Scientist: The target is RsfS, the ribosomal silencing factor from Gammaproteobacteria, and the binder is a nanobody.

Target sequence: MTKLLTAAELKDLALASIEELKAQDITVLDVRGKASFTDFMIVASGTSDRHLKAMSNQIHIDAKAAGNPPLSTEGEDTRNWILVDLGDVIVHLMRPEVREMYEIEKLWRIGGNMRTSNHSA

Starting nanobody: EVQLVESGGGLVQAGGSLGLSCSASGLGDGFNILGWYRQAPGKQREFVARINRGGGAEYADTVKGRFTISRDNAKNTVYLQMNSLKPEDTAVYYCSSWEALLNEYWGQGTLVTVSS

The two are predicted to dock like this:
């Protein structure tokens, strides 16, 4: 794949997109060496389902304009968790109560990883 | 618990085509990414292709234009169509899955040998 942006540049672009719309409690997770499918995850909270959707749409607009349109956007119908897959970056946009329930960033913090979940039995 | 079973590997002449499939049992209803990786003898495992639930795909530069990844969500099966095969494509091909929340799983691998 020929990429216009590095993974770090794409991460910064996605951050800028959600910061413009005042995303709350932004956490950036570097999963290089910890996950095989992406380089960075961004987790951010929104104040309403409409806020989550607006942030997702802004990422889509900005990433497309930069030559890296999202591979998919999933979960818009849930109203509480939207995932934007940009390839090298995956963005989780969540209501605070959903984010607390799943504790997704705890599992990807320094020292945490998915190696124990790679066991097939 | 996700279990992945690859099939379709074999011996093929350079320039030929081969289709791989991977049955993924136990996938949940949430977000997931299915992928193919390969490892040649004495080399590190390398990315080949991945596809998200919505059909968005990425490819390694070395296979772009020759390989196509696809998935059938109803059957929880991912496919890799390999065309214009070269001897350097010889490797064990592994199916992988990642569920958005926590878990990455790997199959046992299927051998593809491309003879010149």
């Amino acid at each position: 794949m020929t990429k216009l942006l590095t993974a770090a540049e794409l991460k910064d672009l996605a951050l800028a997109s959600i910061e413009e719309l005042k995303a709350q409690d932004i956490t950036v997770l570097d999963v290089r060496g910890k996950a095989s499918f992406t380089d960075f995850m961004i987790v951010a909270s929104g104040t309403s389902d409409r806020h989550l959707k607006a942030m997702s749409n802004q990422i889509h607009i900005d990433a497309k304009a930069a030559g890296n349109p999202p591979l998919s956007t999933e979960g818009e119908d849930t109203r509480n968790w939207i995932l934007v897959d940009l390839g090298d970056v995956i963005v989780h946009l969540m209501r605070p109560e959903v984010r607390e329930m799943y504790e997704i960033e705890k599992l990807w913090r320094i020292g945490g990883n998915m190696r124990t979940s790679n066991h097939s039995a | 618990e996700v279990q992945l079973v690859e099939s379709g590997g074999g011996l093929v002449q350079a320039g030929g085509s081969l289709g791989l499939s991977c049955s993924a049992s136990g996938l949940g209803d949430g977000f997931n990414i299915l992928g193919w990786y390969r490892q040649a003898p004495g080399k590190q495992r390398e990315f080949v292709a991945r596809i998200n639930r919505g059909g968005g795909a990425e490819y390694a530069d070395t296979v772009k234009g020759r390989f196509t990844i696809s998935r059938d969500n109803a059957k929880n099966t991912v496919y890799l169509q390999m065309n214009s095969l070269k001897p350097e494509d010889t490797a064990v091909y592994y199916c992988s899955s990642w569920e958005a929340l926590l878990n990455e799983y790997w199959g046992q691998g299927t051998l593809v040998t491309v003879s010149s």

What is the site like?

Colleague: It spans several strands and the neighboring loops and helices, mixing hydrophobic and acidic side chains. Numbering runs sequentially along each chain, without an antibody scheme. All structures and changes in binding here are computed, not measured.

Scientist: Take F31N, in the binder's CDR1. The phenylalanine rests against target E74 and L83.

Colleague: Predicted binding is weaker, and no reliable pose emerges. A small polar amide probably cannot cover L83 as the ring does.

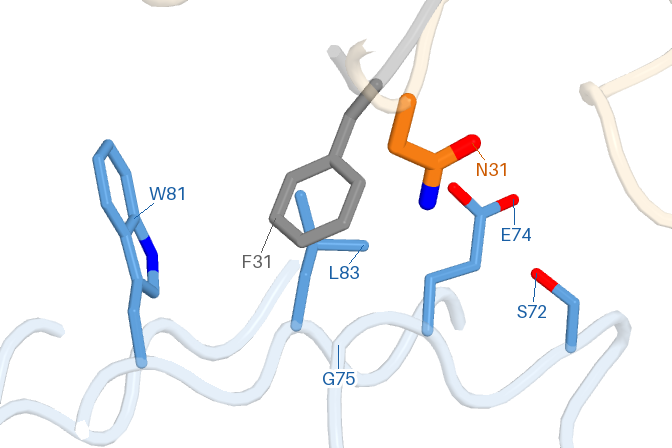
F31N overlaid on the earlier pose near E74 and L83, with the old side chain gray, the new one orange and target residues blue. Each close-up shows one of several predicted models, with close polar atoms joined by dashes; only those that persist from model to model count as bonds in the text.

Scientist: What about L101F in CDR3, where leucine touches target W81 and Y102?

Colleague: It is predicted to be neutral, so leucine stays. Phenylalanine keeps Y102 but loses W81, suggesting the extra bulk buys nothing.

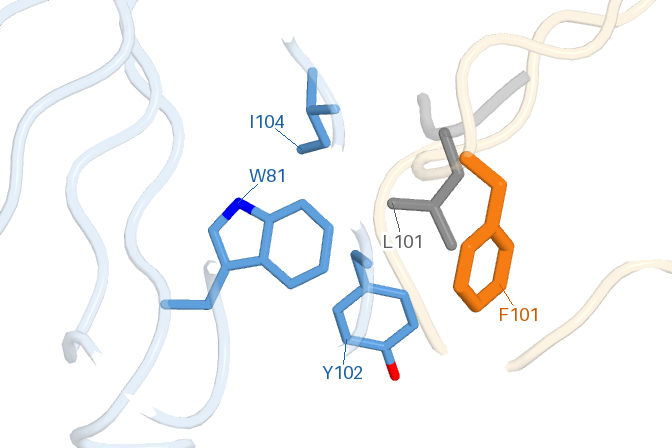
L101F with target W81, Y102 and I104.

Scientist: In CDR2, R50 lies against target F37, hydrogen-bonds to the F37 and G87 backbones, and forms a salt bridge with D85. How does R50Y fare?

Colleague: It comes out behind in the prediction, with its placement uncertain. Tyrosine offers a flat surface but no positive charge for D85, which may explain it.

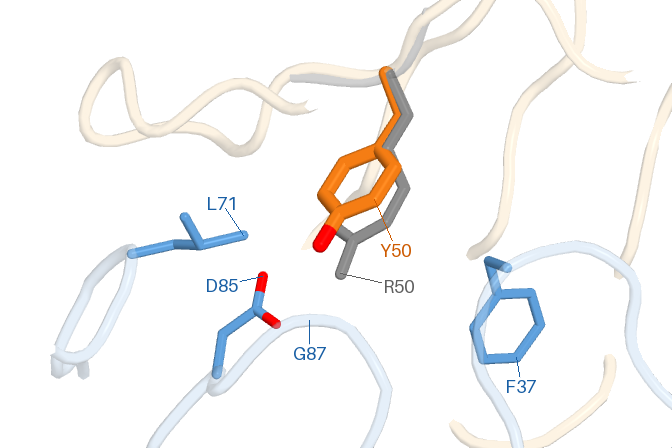
R50Y overlaid on the earlier pose near target F37, D85 and G87.

Scientist: And F31V, replacing the ring that meets target E74 and L83?

Colleague: That is expected to reduce affinity, and the model cannot settle on a pose. Valine is hydrophobic, so size or shape seems to matter too.

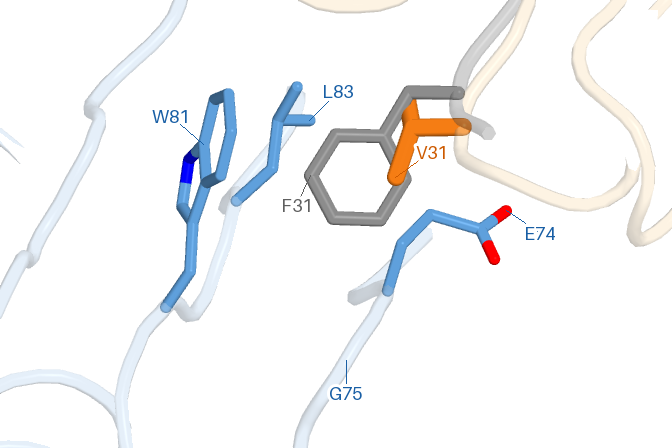
F31V with target E74, W81 and L83.

Scientist: R50S puts serine in place of the arginine contacting target F37, D85 and G87. What happens?

Colleague: It is less likely to bind, by the model, and has no dependable pose. Serine presumably lacks both the reach and the charge.

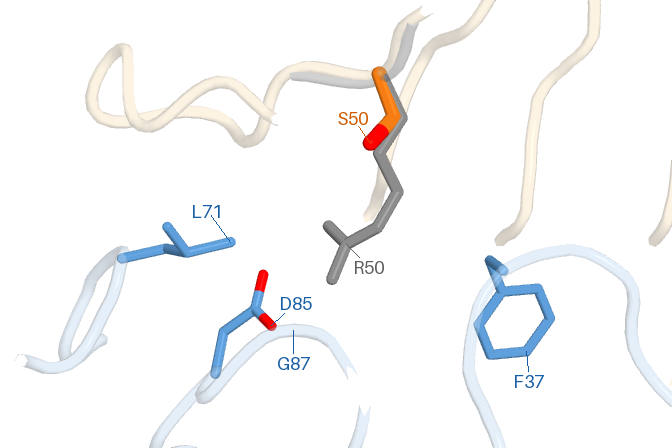
R50S overlaid on the earlier pose near target F37, D85 and G87.

Scientist: What about A100P in CDR3? The alanine only grazes target L83 and I104.

Colleague: Predicted binding is much stronger, making this the current lead. Proline nestles against target W81 and H92, and its backbone hydrogen-bonds to W108. The pose shifts, bringing binder Y37, F47 and S96 against target F37. The ring plausibly fills space while stiffening the loop.

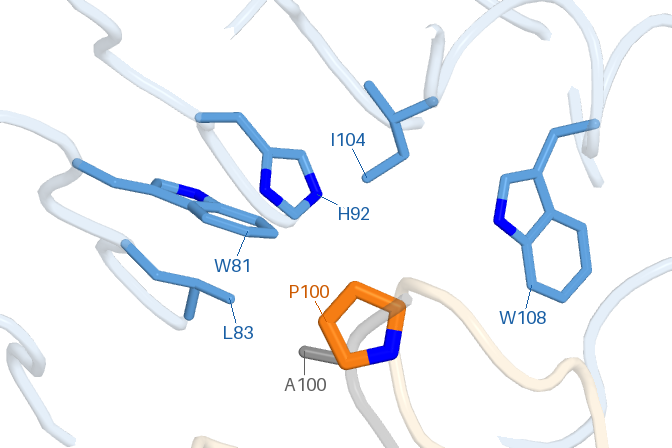
A100P with target W81, H92 and W108.

Scientist: Then L34P in CDR1, where leucine scarcely reaches target F37?

Colleague: It is predicted to be strongly deleterious, with no trustworthy pose. So faint a contact cannot explain that. Proline may disrupt the nanobody's own backbone here.

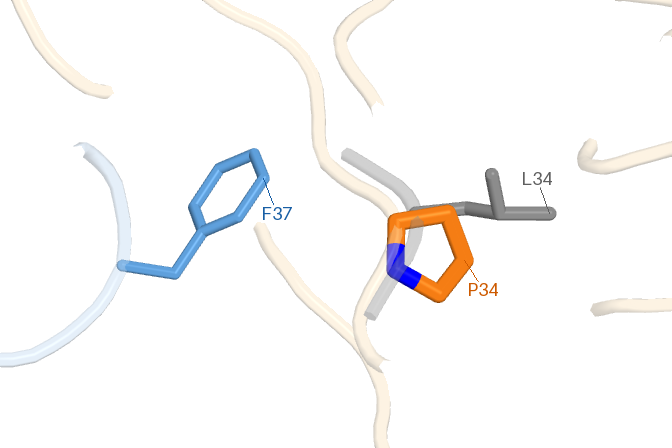
L34P overlaid on the earlier pose near target F37.

Scientist: Consider G35V+P100Q. Binder G35 brushes target F37, while P100 engages W81, H92 and W108.

Colleague: The pair falls far behind the current lead in the prediction. Valine meets target F37, but glutamine trades proline's contacts for Y102. The pose moves: binder F31 loses target D85 and gains W81, N52 gains a hydrogen bond to E74, and Y37 loses F37 and its bond to the S36 backbone. Crowding by valine or losing proline could each be responsible.

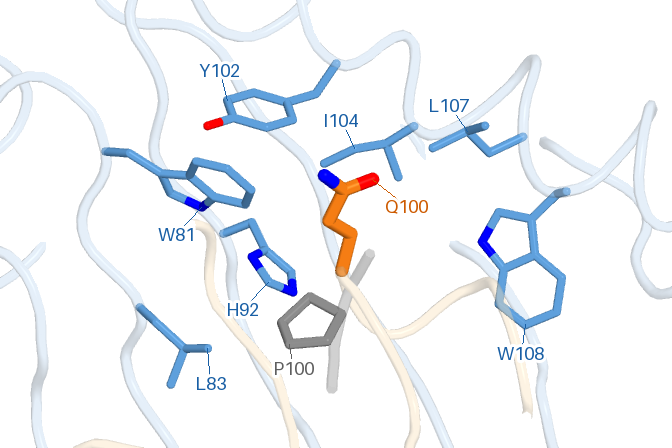
P100Q with target W81, H92, Y102 and W108.

Scientist: E104, in CDR3, hydrogen-bonds to the side chain and backbone of target S36. What does E104R do?

Colleague: Predicted affinity drops sharply, and the pose is unresolved. Arginine's side chain donates hydrogen bonds where glutamate's accepts them, a likely mismatch.

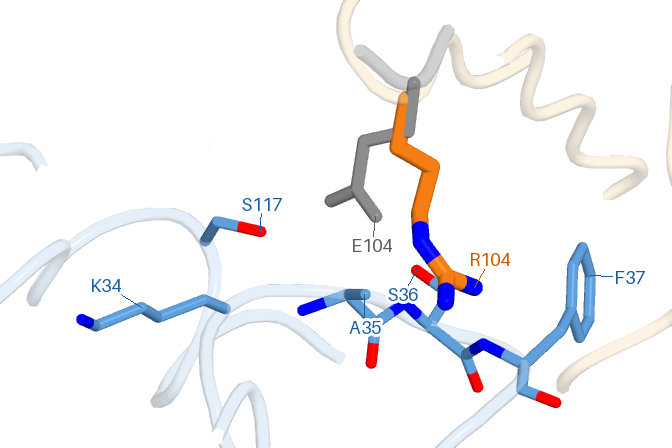
E104R overlaid on the earlier pose near target K34, S36 and F37.

Scientist: How about R50F+L101N? The arginine holds target F37 and D85, and the leucine now touches W81, Y102 and I104.

Colleague: This design is far less likely to bind, by the model, and lacks a credible pose. It removes both a charge and a hydrophobic side chain, and their effects cannot be separated.

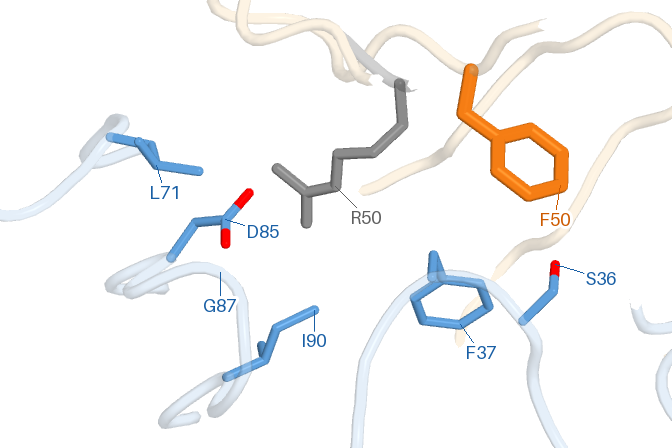
R50F with target F37, D85 and G87.

Scientist: And E104V, changing the glutamate bonded to target S36?

Colleague: Predicted binding is much weaker, with no firm placement. Valine's side chain cannot accept hydrogen bonds either, so losing the carboxylate would account for both swaps here.

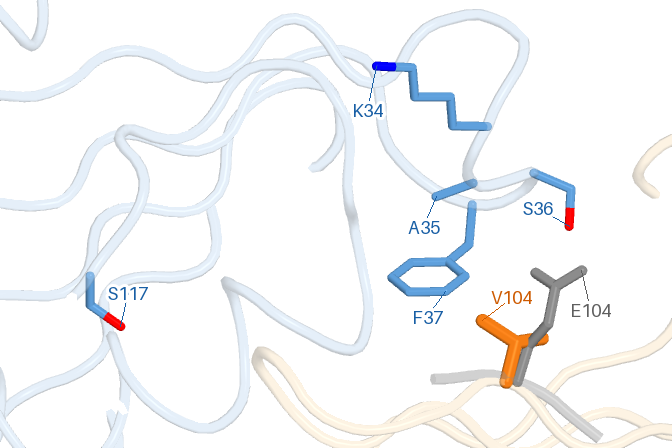
E104V with target K34, S36 and F37.

Scientist: In CDR2, G54 only skims target E74, and A57 skims L71. What of G54A+A57T?

Colleague: Together they are expected to enhance affinity, and both join the current lead. Alanine lightly touches target S72 and E74, and threonine still just reaches L71. The contacts explain little, and neither swap can be credited alone.

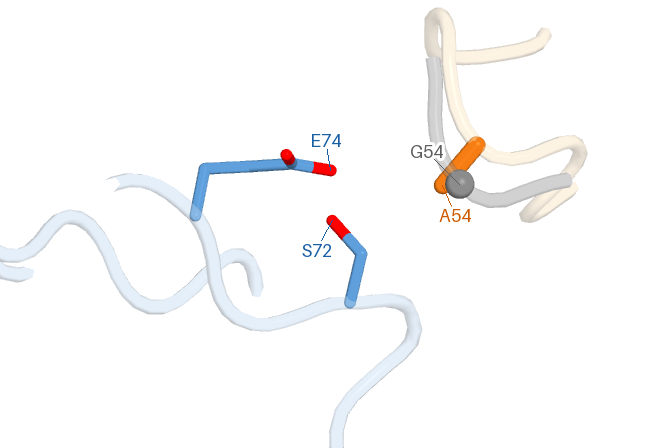
G54A with target S72 and E74.

Scientist: What about F31G? The ring now lies against target E74, L83 and D85.

Colleague: It comes out far behind in the prediction, without a convincing pose. Like asparagine and valine, glycine probably leaves that surface uncovered.

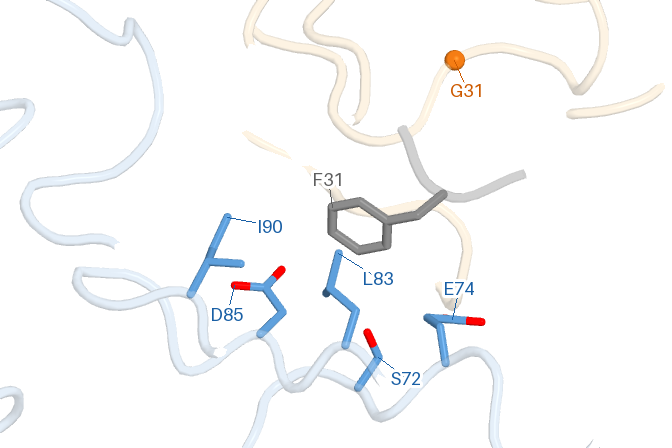
F31G overlaid on the earlier pose near target E74, L83 and D85.

Scientist: N103, in CDR3, leans on target R115. How does N103G fare?

Colleague: It is predicted to be beneficial and is carried forward. Glycine merely brushes target W108, and binder R50 loses a hydrogen bond to the G87 backbone, so contacts don't explain the gain. Perhaps the loop benefits from more room or backbone freedom.

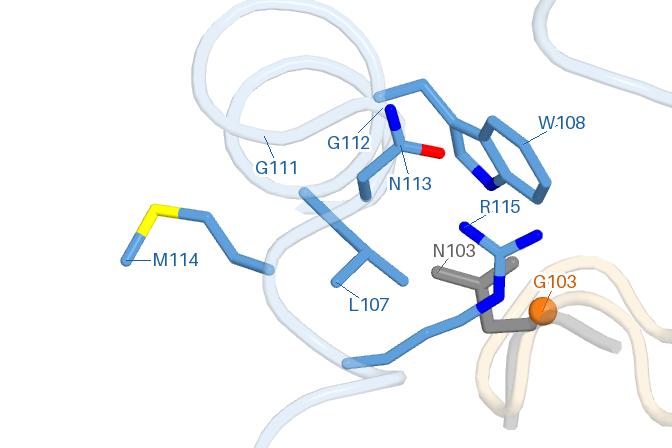
N103G with target W108 and R115.

Scientist: And G103Y, at that same glycine beside target W108?

Colleague: It is expected to reduce affinity, so glycine stays. Tyrosine presses against target L107 and R115, binder R50 regains its bond to G87, and binder E58 also touches G87. Added contacts evidently need not help, and this result too fits a need for room or flexibility.

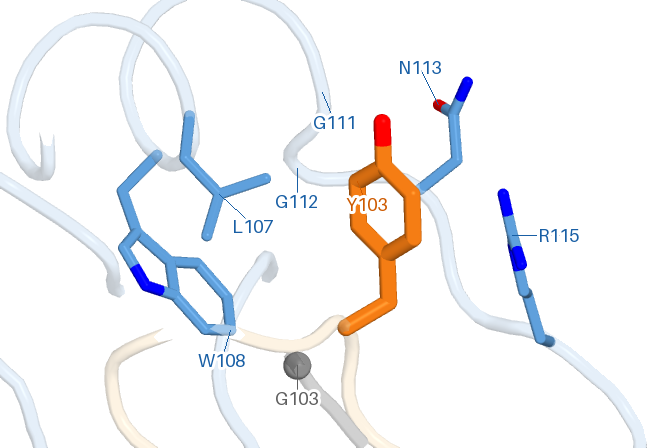
G103Y with target L107, W108 and R115.

Scientist: What about E58K+E99D? In CDR2, E58 touches target L71 and sits near the like-charged D88. In CDR3, E99 grazes target W108.

Colleague: Predicted binding is about the same, so neither is kept. Lysine forms a salt bridge with target D88, and aspartate still grazes W108. Binder R50 recovers its bond to G87, and E104 rests against target S36. The salt bridge may be worth little if exposed to water, or the swaps may offset each other.

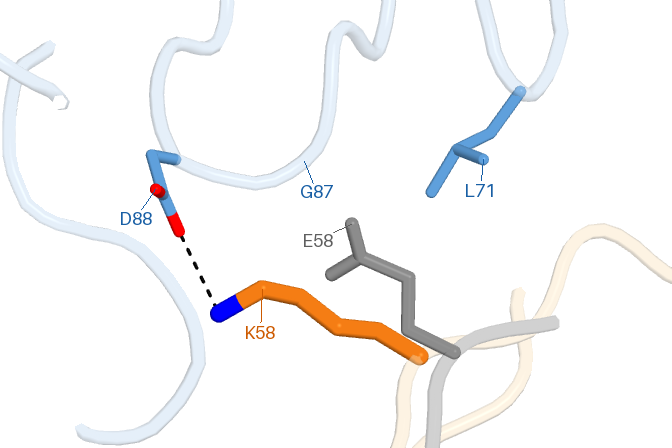
E58K with target L71, G87 and D88.

Scientist: Which design is best overall?

Colleague: The one with G54A+A57T+A100P+N103G. Its predicted binding is far stronger than the start's, though the interface is modelled with only moderate confidence.

Final sequence: EVQLVESGGGLVQAGGSLGLSCSASGLGDGFNILGWYRQAPGKQREFVARINRAGGTEYADTVKGRFTISRDNAKNTVYLQMNSLKPEDTAVYYCSSWEPLLGEYWGQGTLVTVSS

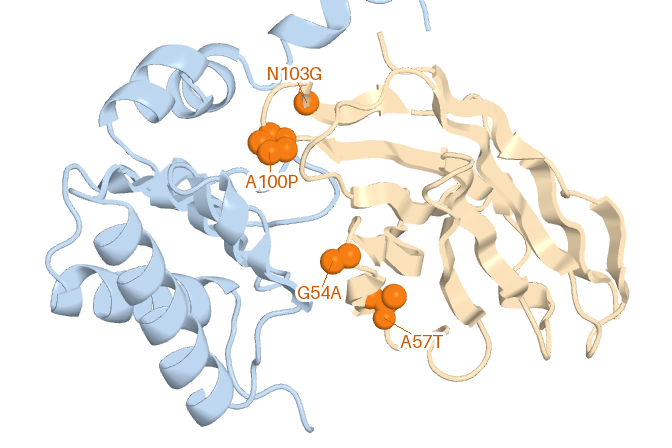
The whole final complex, with the target pale blue, the binder pale orange and side chains that differ from the start as orange spheres.

Scientist: So what does this target want from a binder?

Colleague: The predictions favor a large hydrophobic ring at binder position 31, over target L83 and I90, and arginine at 50, pairing with D85 and lying against F37. They favor glutamate at 104, which bonds to target S36 and, in the final model, forms a salt bridge with R115. Proline suits position 100, against target W81 and H92. Leucine suffices at 101, glycine is preferred at 103, and A54 with T57 is favored as a pair.

Binder I33, Y37 and F47 also gather around target F37, N52 bonds to S72 and D85, and W98 covers M41, I90 and W108, though none of these binder residues is varied. The predictions argue against shrinking F31, replacing R50 or E104, placing proline at 34 or tyrosine at 103, and combining G35V with P100Q.